Student: A leucine sits on one strand of this site, a greasy side chain among mostly polar neighbours. The target is cytidine deaminase from Mycoplasmatota: MIKQIKQLDMKHNELLRLLDKAYCVYSNFHVACILVDDQNKEYQGVNVEFASYPITLCAERNAIGTMITSSNSDHLPVIKQIHLMSDSNDSNASPCGMCRQALWEFSDDSTLITIYYKNQTKKTYQFKQLLPLGFNHKAMTAK
The starting design is a 63-residue minibinder: PPFSEREIEGMVALVMQDVAGIPSREERRRVGLRDMREILDNIGASEENRRRVLARLEEAFQQ

Predicted structure:
Amino acid sequence: MIKQIKQLDMKHNELLRLLDKAYCVYSNFHVACILVDDQNKEYQGVNVEFASYPITLCAERNAIGTMITSSNSDHLPVIKQIHLMSDSNDSNASPCGMCRQALWEFSDDSTLITIYYKNQTKKTYQFKQLLPLGFNHKAMTAK
Amino acid sequence: PPFSEREIEGMVALVMQDVAGIPSREERRRVGLRDMREILDNIGASEENRRRVLARLEEAFQQ
Repeated sequence: MIKQIKQLDMKHNELLRLLDKAYCVYSNFHVACILVDDQNKEYQGVNVEFASYPITLCAERNAIGTMITSSNSDHLPVIKQIHLMSDSNDSNASPCGMCRQALWEFSDDSTLITIYYKNQTKKTYQFKQLLPLGFNHKAMTAK
Repeated sequence: PPFSEREIEGMVALVMQDVAGIPSREERRRVGLRDMREILDNIGASEENRRRVLARLEEAFQQ
């Protein structure tokens, strides 16, 4: 069982290693995020906390920053997969409202999000199901 | 509403990635089908969308 999970779930293991890099000395709550874009490129982010709590950077928005900074194409990246892990084992580990809106800016109706738990379980959603309104760049601009 | 082709392709790609590390072809298919059914249940997919996605996953395992 455990060996099979490690072989099957390379993203879980990658996230678990990434999780250790979070700077979370104030809360001790680690979050790691991996984004996969429409060209199958991957971008990583971890949460970064500051003594001034309102300026804390979430893993998801850090990963977006990595994605945009790393892009060398005239093509705006489209997030196809979101892989998110935290220290939590409950269903409340989903992205917060602000992080959901930030991710949605670069996502579309086909974007999938998988939330990984440290107990080696995971759940996959259509990302649009997590957004009550579904607004993003594509919804706000003419096609 | 019907899943678009892009939605179906995305779900199939995700499952195929998840099982790529399993050495046995038969085990990859078995685990992939189980994992896809769990995803479809969690999403709340209609019976028609379930049928379409599972058929496309089966095609992917035959290639």

Tutor: That leucine is the target's L112, covered by M11 and L14 from the binder's first helix. The second helix lies along the target's T124 to Q126. Every structure and binding change here is a computational prediction, not an observation.

Student: How would you categorise D18->S, in the first helix?

Tutor: Affinity-neutral, by prediction. The aspartate forms a salt bridge with the target's K122, while serine only grazes K122, L8 and D9. That bridge seems dispensable, but the starting design stays.

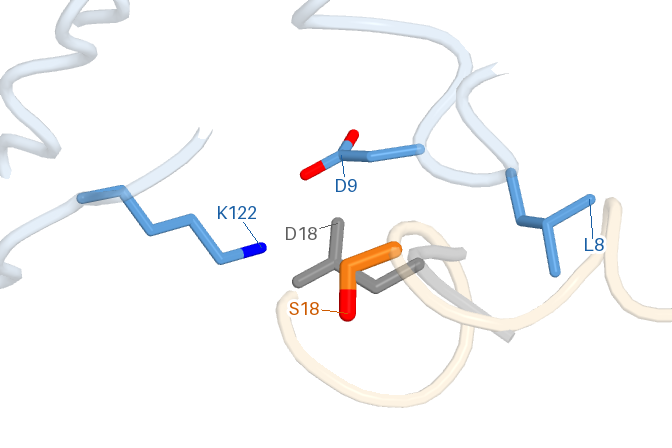
D18->S near the target's L8, D9 and K122, with the old side chain gray, the new one orange and target residues blue. These views use one predicted model apiece and draw its polar contacts as dashes; only those that persist from model to model count as bonds in the text.

Student: Does the N42->L variant, in the second helix, retain less affinity?

Tutor: Yes, far less is predicted, with no reliable placement on the target. Asparagine hydrogen-bonds to the backbone of the target's T124 and rests against Y125. A leucine side chain cannot make that bond, which may explain the loss.

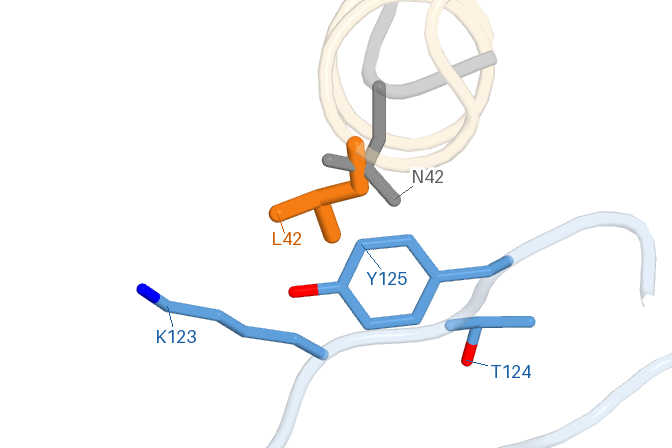
N42->L beside the target's K123, T124 and Y125.

Student: Does G10->N weaken the interaction?

Tutor: No, the modelled interaction tightens. Glycine, in the first helix, hardly reaches the target's L112. Asparagine lies against L112 and K80 and hydrogen-bonds to the backbone of S110, apparently filling a gap with a suitable polar group. The binder's R6 also gains a hydrogen bond to S110. This becomes the best design so far.

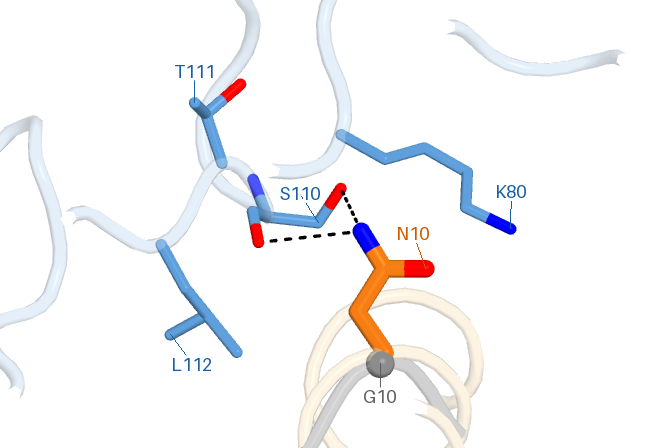
G10->N among the target's K80, S110, T111 and L112.

Student: Before I order E7->D, M11->N and D18->Q together, do they hurt binding?

Tutor: Yes, predicted binding suffers badly, and the binder's position becomes uncertain. Its E7 touches the target's S110, hydrogen-bonds to Q126 and pairs with K128, while M11 covers L112 and Q126. Shortening both could strip that patch, and glutamine at 18 gives up the charge facing K122. The blame cannot be divided.

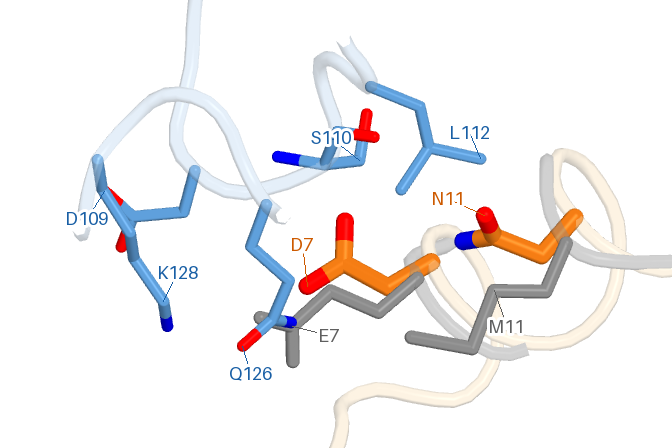
E7->D and M11->N, overlaid on the earlier pose, near the target's S110, L112, Q126 and K128.

Student: Which category fits E7->R with V31->A?

Tutor: Strongly affinity-reducing in the model, with no trustworthy pose. Arginine puts a positive charge where glutamate pairs with the target's K128, so repulsion is plausible. V31 has no steady target contact, but trimming it could disturb the binder's second helix.

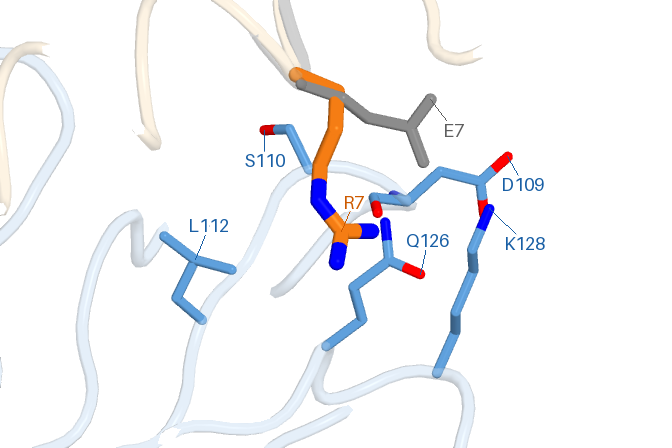
E7->R, overlaid on the earlier pose, near the target's S110, Q126 and K128.

Student: With N10 in place, does N42->L retain less affinity than the best design so far?

Tutor: Yes, again far less by prediction, and again without a dependable pose. The addition at 10 apparently cannot make up for losing the bond to the target's T124 backbone.

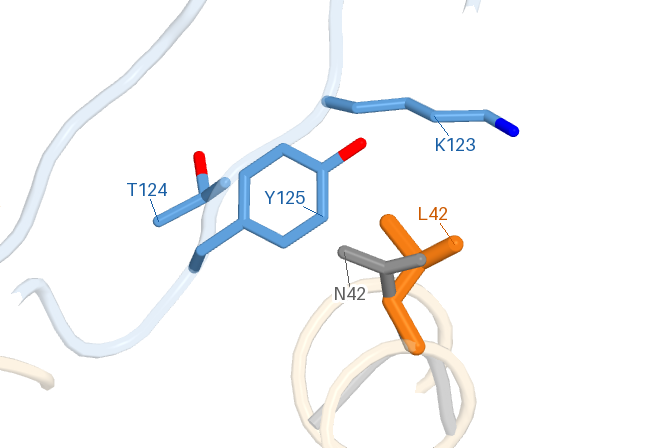
N42->L, overlaid on the earlier pose, beside the target's K123, T124 and Y125.

Student: Does G21->Q, in the loop after the first helix, weaken the interaction?

Tutor: No, the computed interaction is essentially unaffected. Glycine makes no lasting contact, whereas glutamine reaches the target's L8 and M10. The added contact brings no clear benefit here and is not kept.

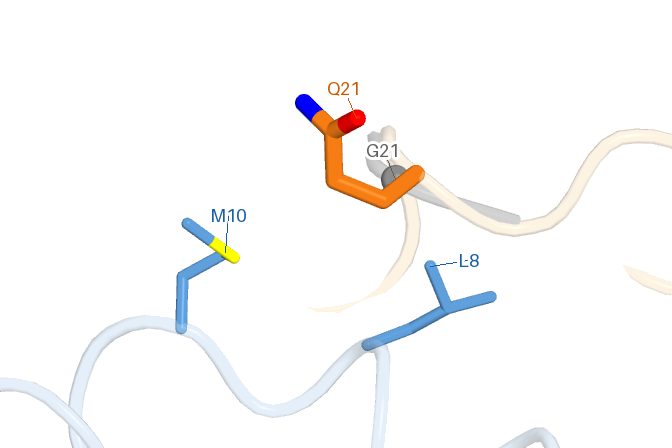
G21->Q beside the target's L8 and M10.

Student: If I order E7->F, I22->L and I43->L together, does binding suffer?

Tutor: Yes, it is expected to. Phenylalanine lies on the target's S110, L112 and Q126 but gives up glutamate's hydrogen bond and salt bridge. Leucine at 22 sits closer against the target's L8. At 43, leucine keeps Y125 but loses Q126 and the backbone hydrogen bond to Q129. The new greasy contacts seem not to repay those losses.

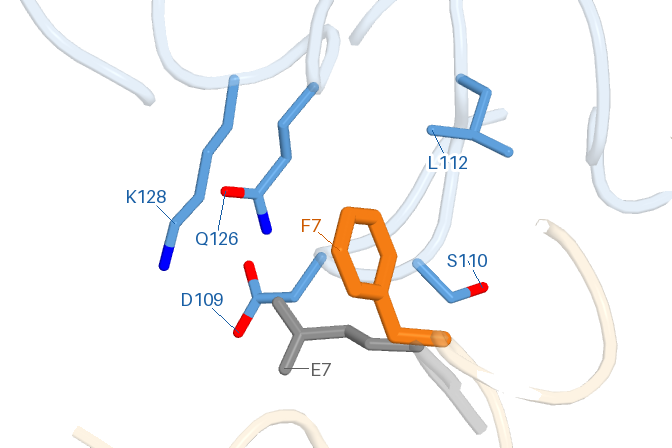
E7->F near the target's S110, L112, Q126 and K128.

Student: How do you categorise N10->Y with M11->A?

Tutor: As sharply affinity-reducing, in a prediction that finds no convincing pose. Both original residues contact the target's L112. Tyrosine may be too bulky to reproduce asparagine's bond to the S110 backbone, and alanine too short to replace methionine.

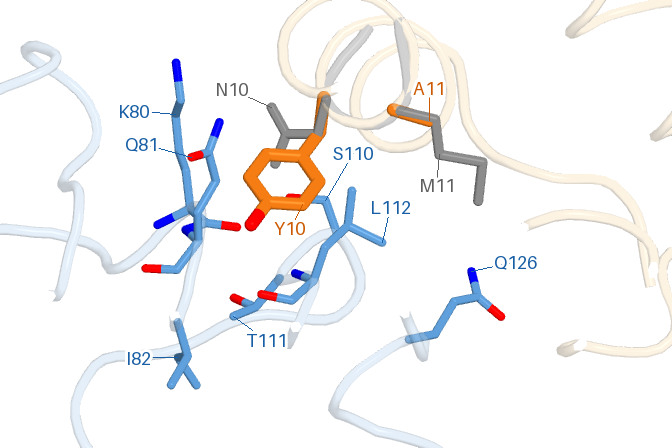
N10->Y and M11->A, overlaid on the earlier pose, around the target's K80, S110, L112 and Q126.

Student: Does a variant with E7->T and D35->E retain less affinity?

Tutor: No, it is predicted to hold more, and becomes the best design so far. Threonine keeps only the contact with the target's S110, so the bonds to Q126 and K128 are not essential. In the second helix, the longer glutamate forms a salt bridge with the target's K122, where aspartate had no steady contact. The binder's N10 also gains a hydrogen bond to Q81. Neither replacement can take sole credit.

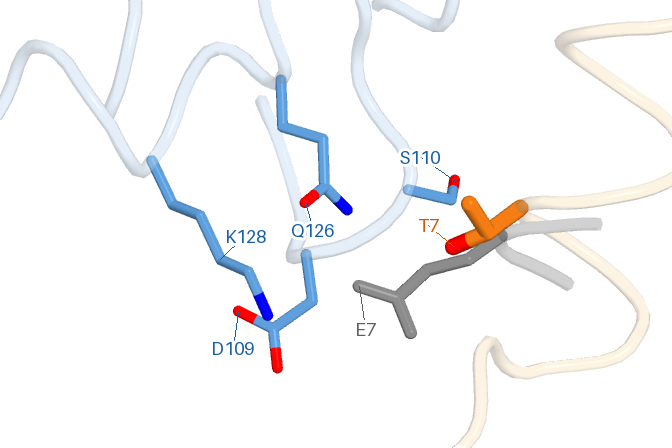
E7->T near the target's S110, Q126 and K128.

Student: Do L14->I and R34->M weaken the interaction?

Tutor: Yes, greatly, according to the model. Isoleucine touches the target's Q81 and L112 just as leucine does, and neither residue at 34 holds a target contact, so the contacts don't explain it. Isoleucine's branching near the backbone might suit the helix less well.

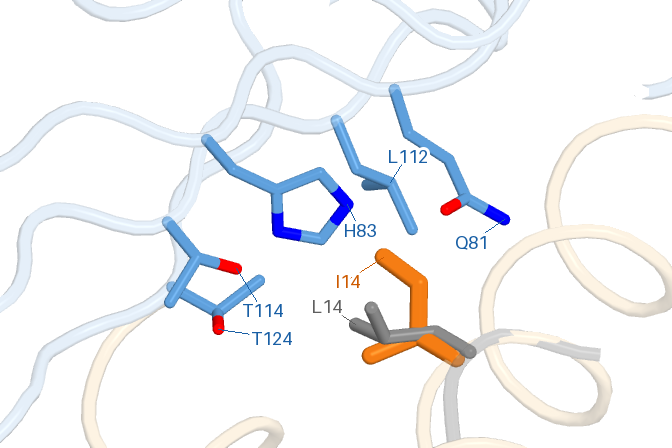
L14->I among the target's Q81, H83, L112 and T124.

Student: Before N10->L with V31->I goes on my order sheet, does it hurt binding?

Tutor: Yes, the predicted loss is large. Asparagine now hydrogen-bonds to the target's Q81 and the backbones of K80 and S110. Leucine touches K80 and S110 without those bonds, and the binder's L14 loses Q81. Isoleucine at 31 newly reaches the target's L8, but I infer that the polar bonds matter more.

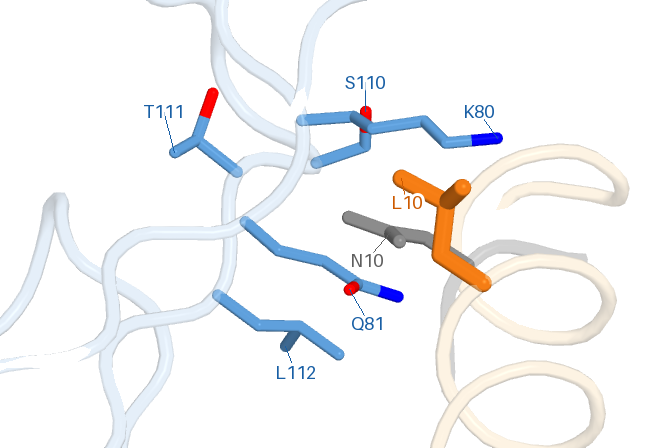
N10->L among the target's K80, Q81, S110 and L112.

Student: What category does L14->F with N42->S fall in?

Tutor: Heavily affinity-reducing, as computed, with the placement unresolved. Phenylalanine may crowd leucine's spot against the target's Q81 and L112, and serine may fall short of the T124 backbone. Either could be responsible.

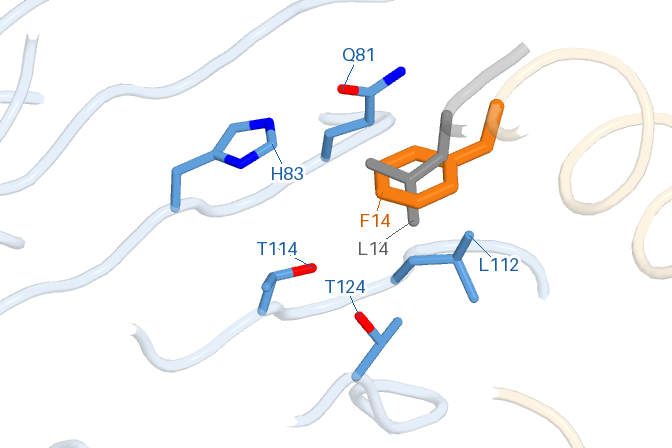
L14->F among the target's Q81, H83, L112 and T124.

Student: Is less affinity retained with N10->Y, I22->T and R30->K?

Tutor: Yes, less is predicted. Tyrosine leans on the target's K80 and S110 but loses asparagine's hydrogen bonds and its contact with L112, although the binder's T7 now bonds to S110. Positions 22 and 30 have no steady target contact before or after, making 10 the likeliest cause.

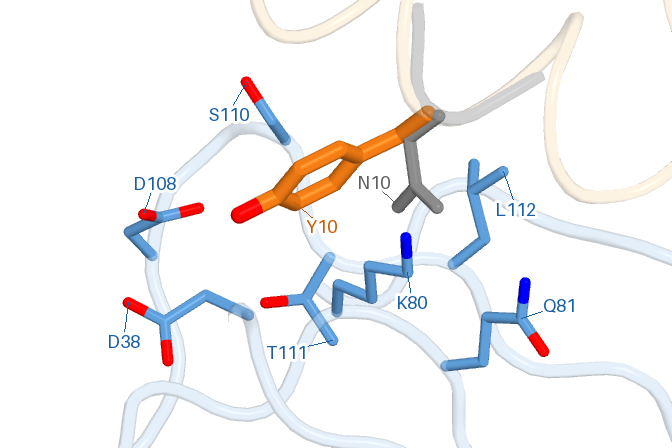
N10->Y near the target's K80, Q81, S110 and L112.

Student: Does I22->M with E35->L weaken the interaction?

Tutor: Yes, severely in the model, which cannot settle on a pose. Leucine cannot form glutamate's salt bridge with the target's K122. The loop residue I22 has no lasting contact to lose, so I suspect the missing charge, though methionine may contribute.

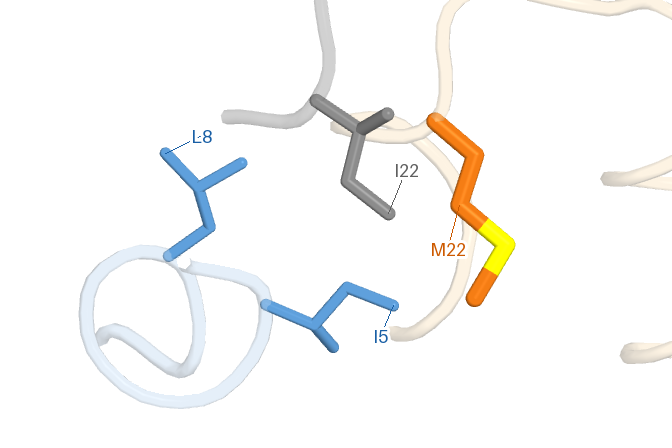
I22->M near the target's I5 and L8.

Student: Say I order F3->V with N42->D. Does that hurt binding?

Tutor: Yes, modelled binding suffers. Near the binder's N-terminus, both residues at 3 only brush the target's Q126. Aspartate keeps the bond to the T124 backbone and adds contact with K123, so the contacts leave the loss unexplained. Keeping that bond does not guarantee the outcome.

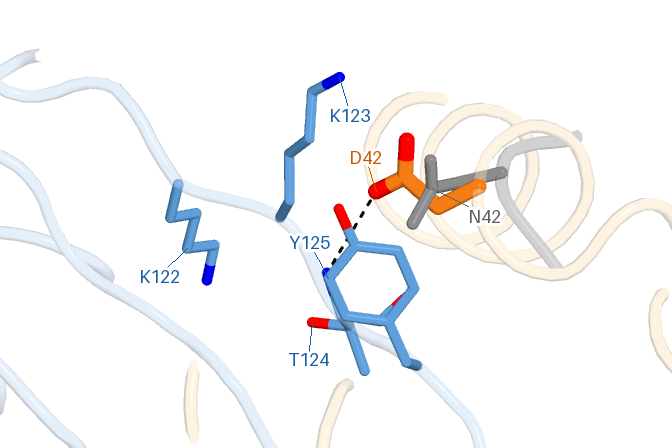
N42->D beside the target's K122, K123, T124 and Y125.

Student: How would you categorise D18->S together with G21->Q?

Tutor: Affinity-enhancing, by prediction, making this the best design so far. Aspartate pairs with the target's K122 but sits near its negative D9. Serine removes that repulsion and hydrogen-bonds to K122, while glutamine rests on the target's L8 and M10. Each replacement was neutral alone in an earlier design. They may cooperate, or the binder's E35, now paired with K122, may make the aspartate redundant.

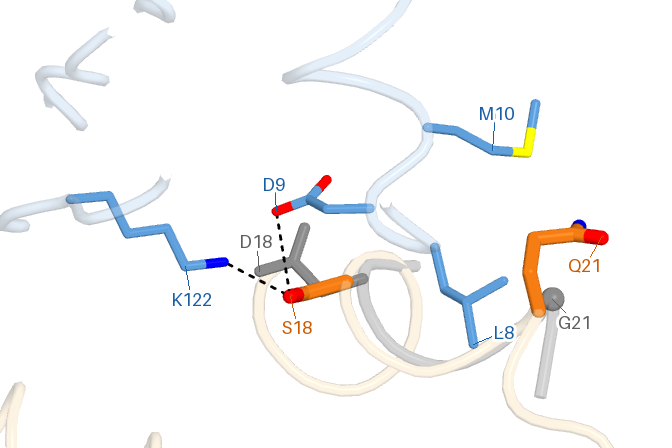
D18->S and G21->Q near the target's L8, D9, M10 and K122.

Student: Does the E5->R variant retain less affinity?

Tutor: Yes, much less is predicted. Neither side chain steadily touches the target, and the binder's I22 and V31 even gain contact with the target's I5, so contacts offer no explanation. Perhaps the cause is the binder's own stability, since a negative charge generally suits the start of a helix.

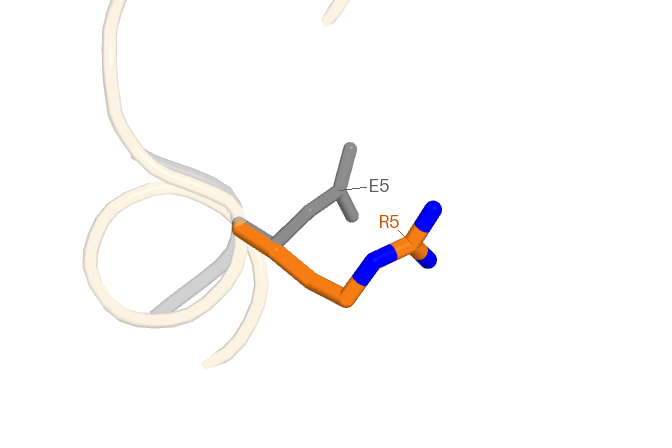
E5->R, with no target residue close enough to draw.

Student: Do A13->D, Q17->K and N49->D weaken the interaction?

Tutor: No, the predicted interaction tightens, and all three are kept. In the first helix, alanine only skims the target's Q81, whereas aspartate hydrogen-bonds to it and forms a salt bridge with K80. Lysine trades glutamine's faint contacts for a hydrogen bond to the target's N40, despite sitting near the positive K80. Position 49, in the third helix, makes no steady contact. D13 is a plausible contributor, but no variant isolates it.

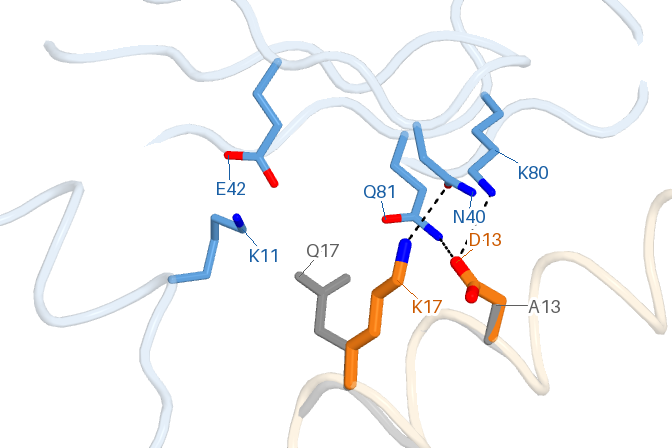
A13->D and Q17->K near the target's N40, E42, K80 and Q81.

Student: Which design comes out best overall?

Tutor: That one, with a confidently modelled interface and far better predicted binding than the start. It carries E7->T, G10->N, A13->D, Q17->K, D18->S, G21->Q, D35->E and N49->D: PPFSERTIENMVDLVMKSVAQIPSREERRRVGLREMREILDNIGASEEDRRRVLARLEEAFQQ

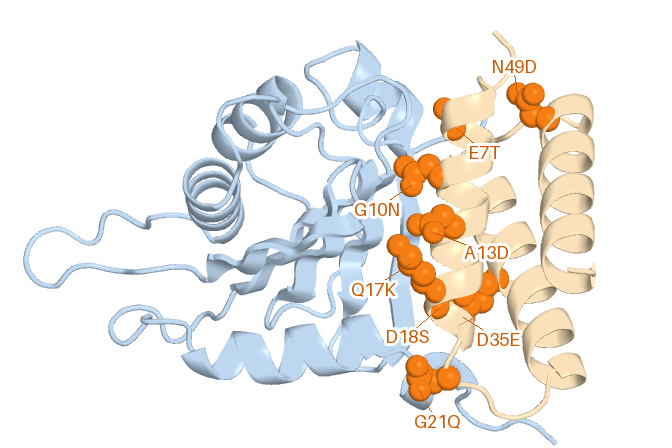
The final complex, with the target pale blue, the binder pale orange and changed side chains as orange spheres.

Student: So what does this target want from a binder?

Tutor: The predictions favor a greasy centre ringed by well-placed polar groups. The binder's M11 and L14 cover the target's L112, and N10 bonds to Q81 and the backbones of K80 and S110. In the second helix, they favor N42 against the T124 backbone, with I39 and I43 lying along T124 to Q126.

Around that centre, with support only from combined replacements, they favor acids at 13 and 35 facing the target's K80 and K122, small polar residues at 7 and 18, lysine at 17 and glutamine at 21. They argue against greasy or aromatic residues at 10, leucine at 42 and arginine at 5, and, less conclusively, against reshaping L14, shortening M11 or removing the charge at 35.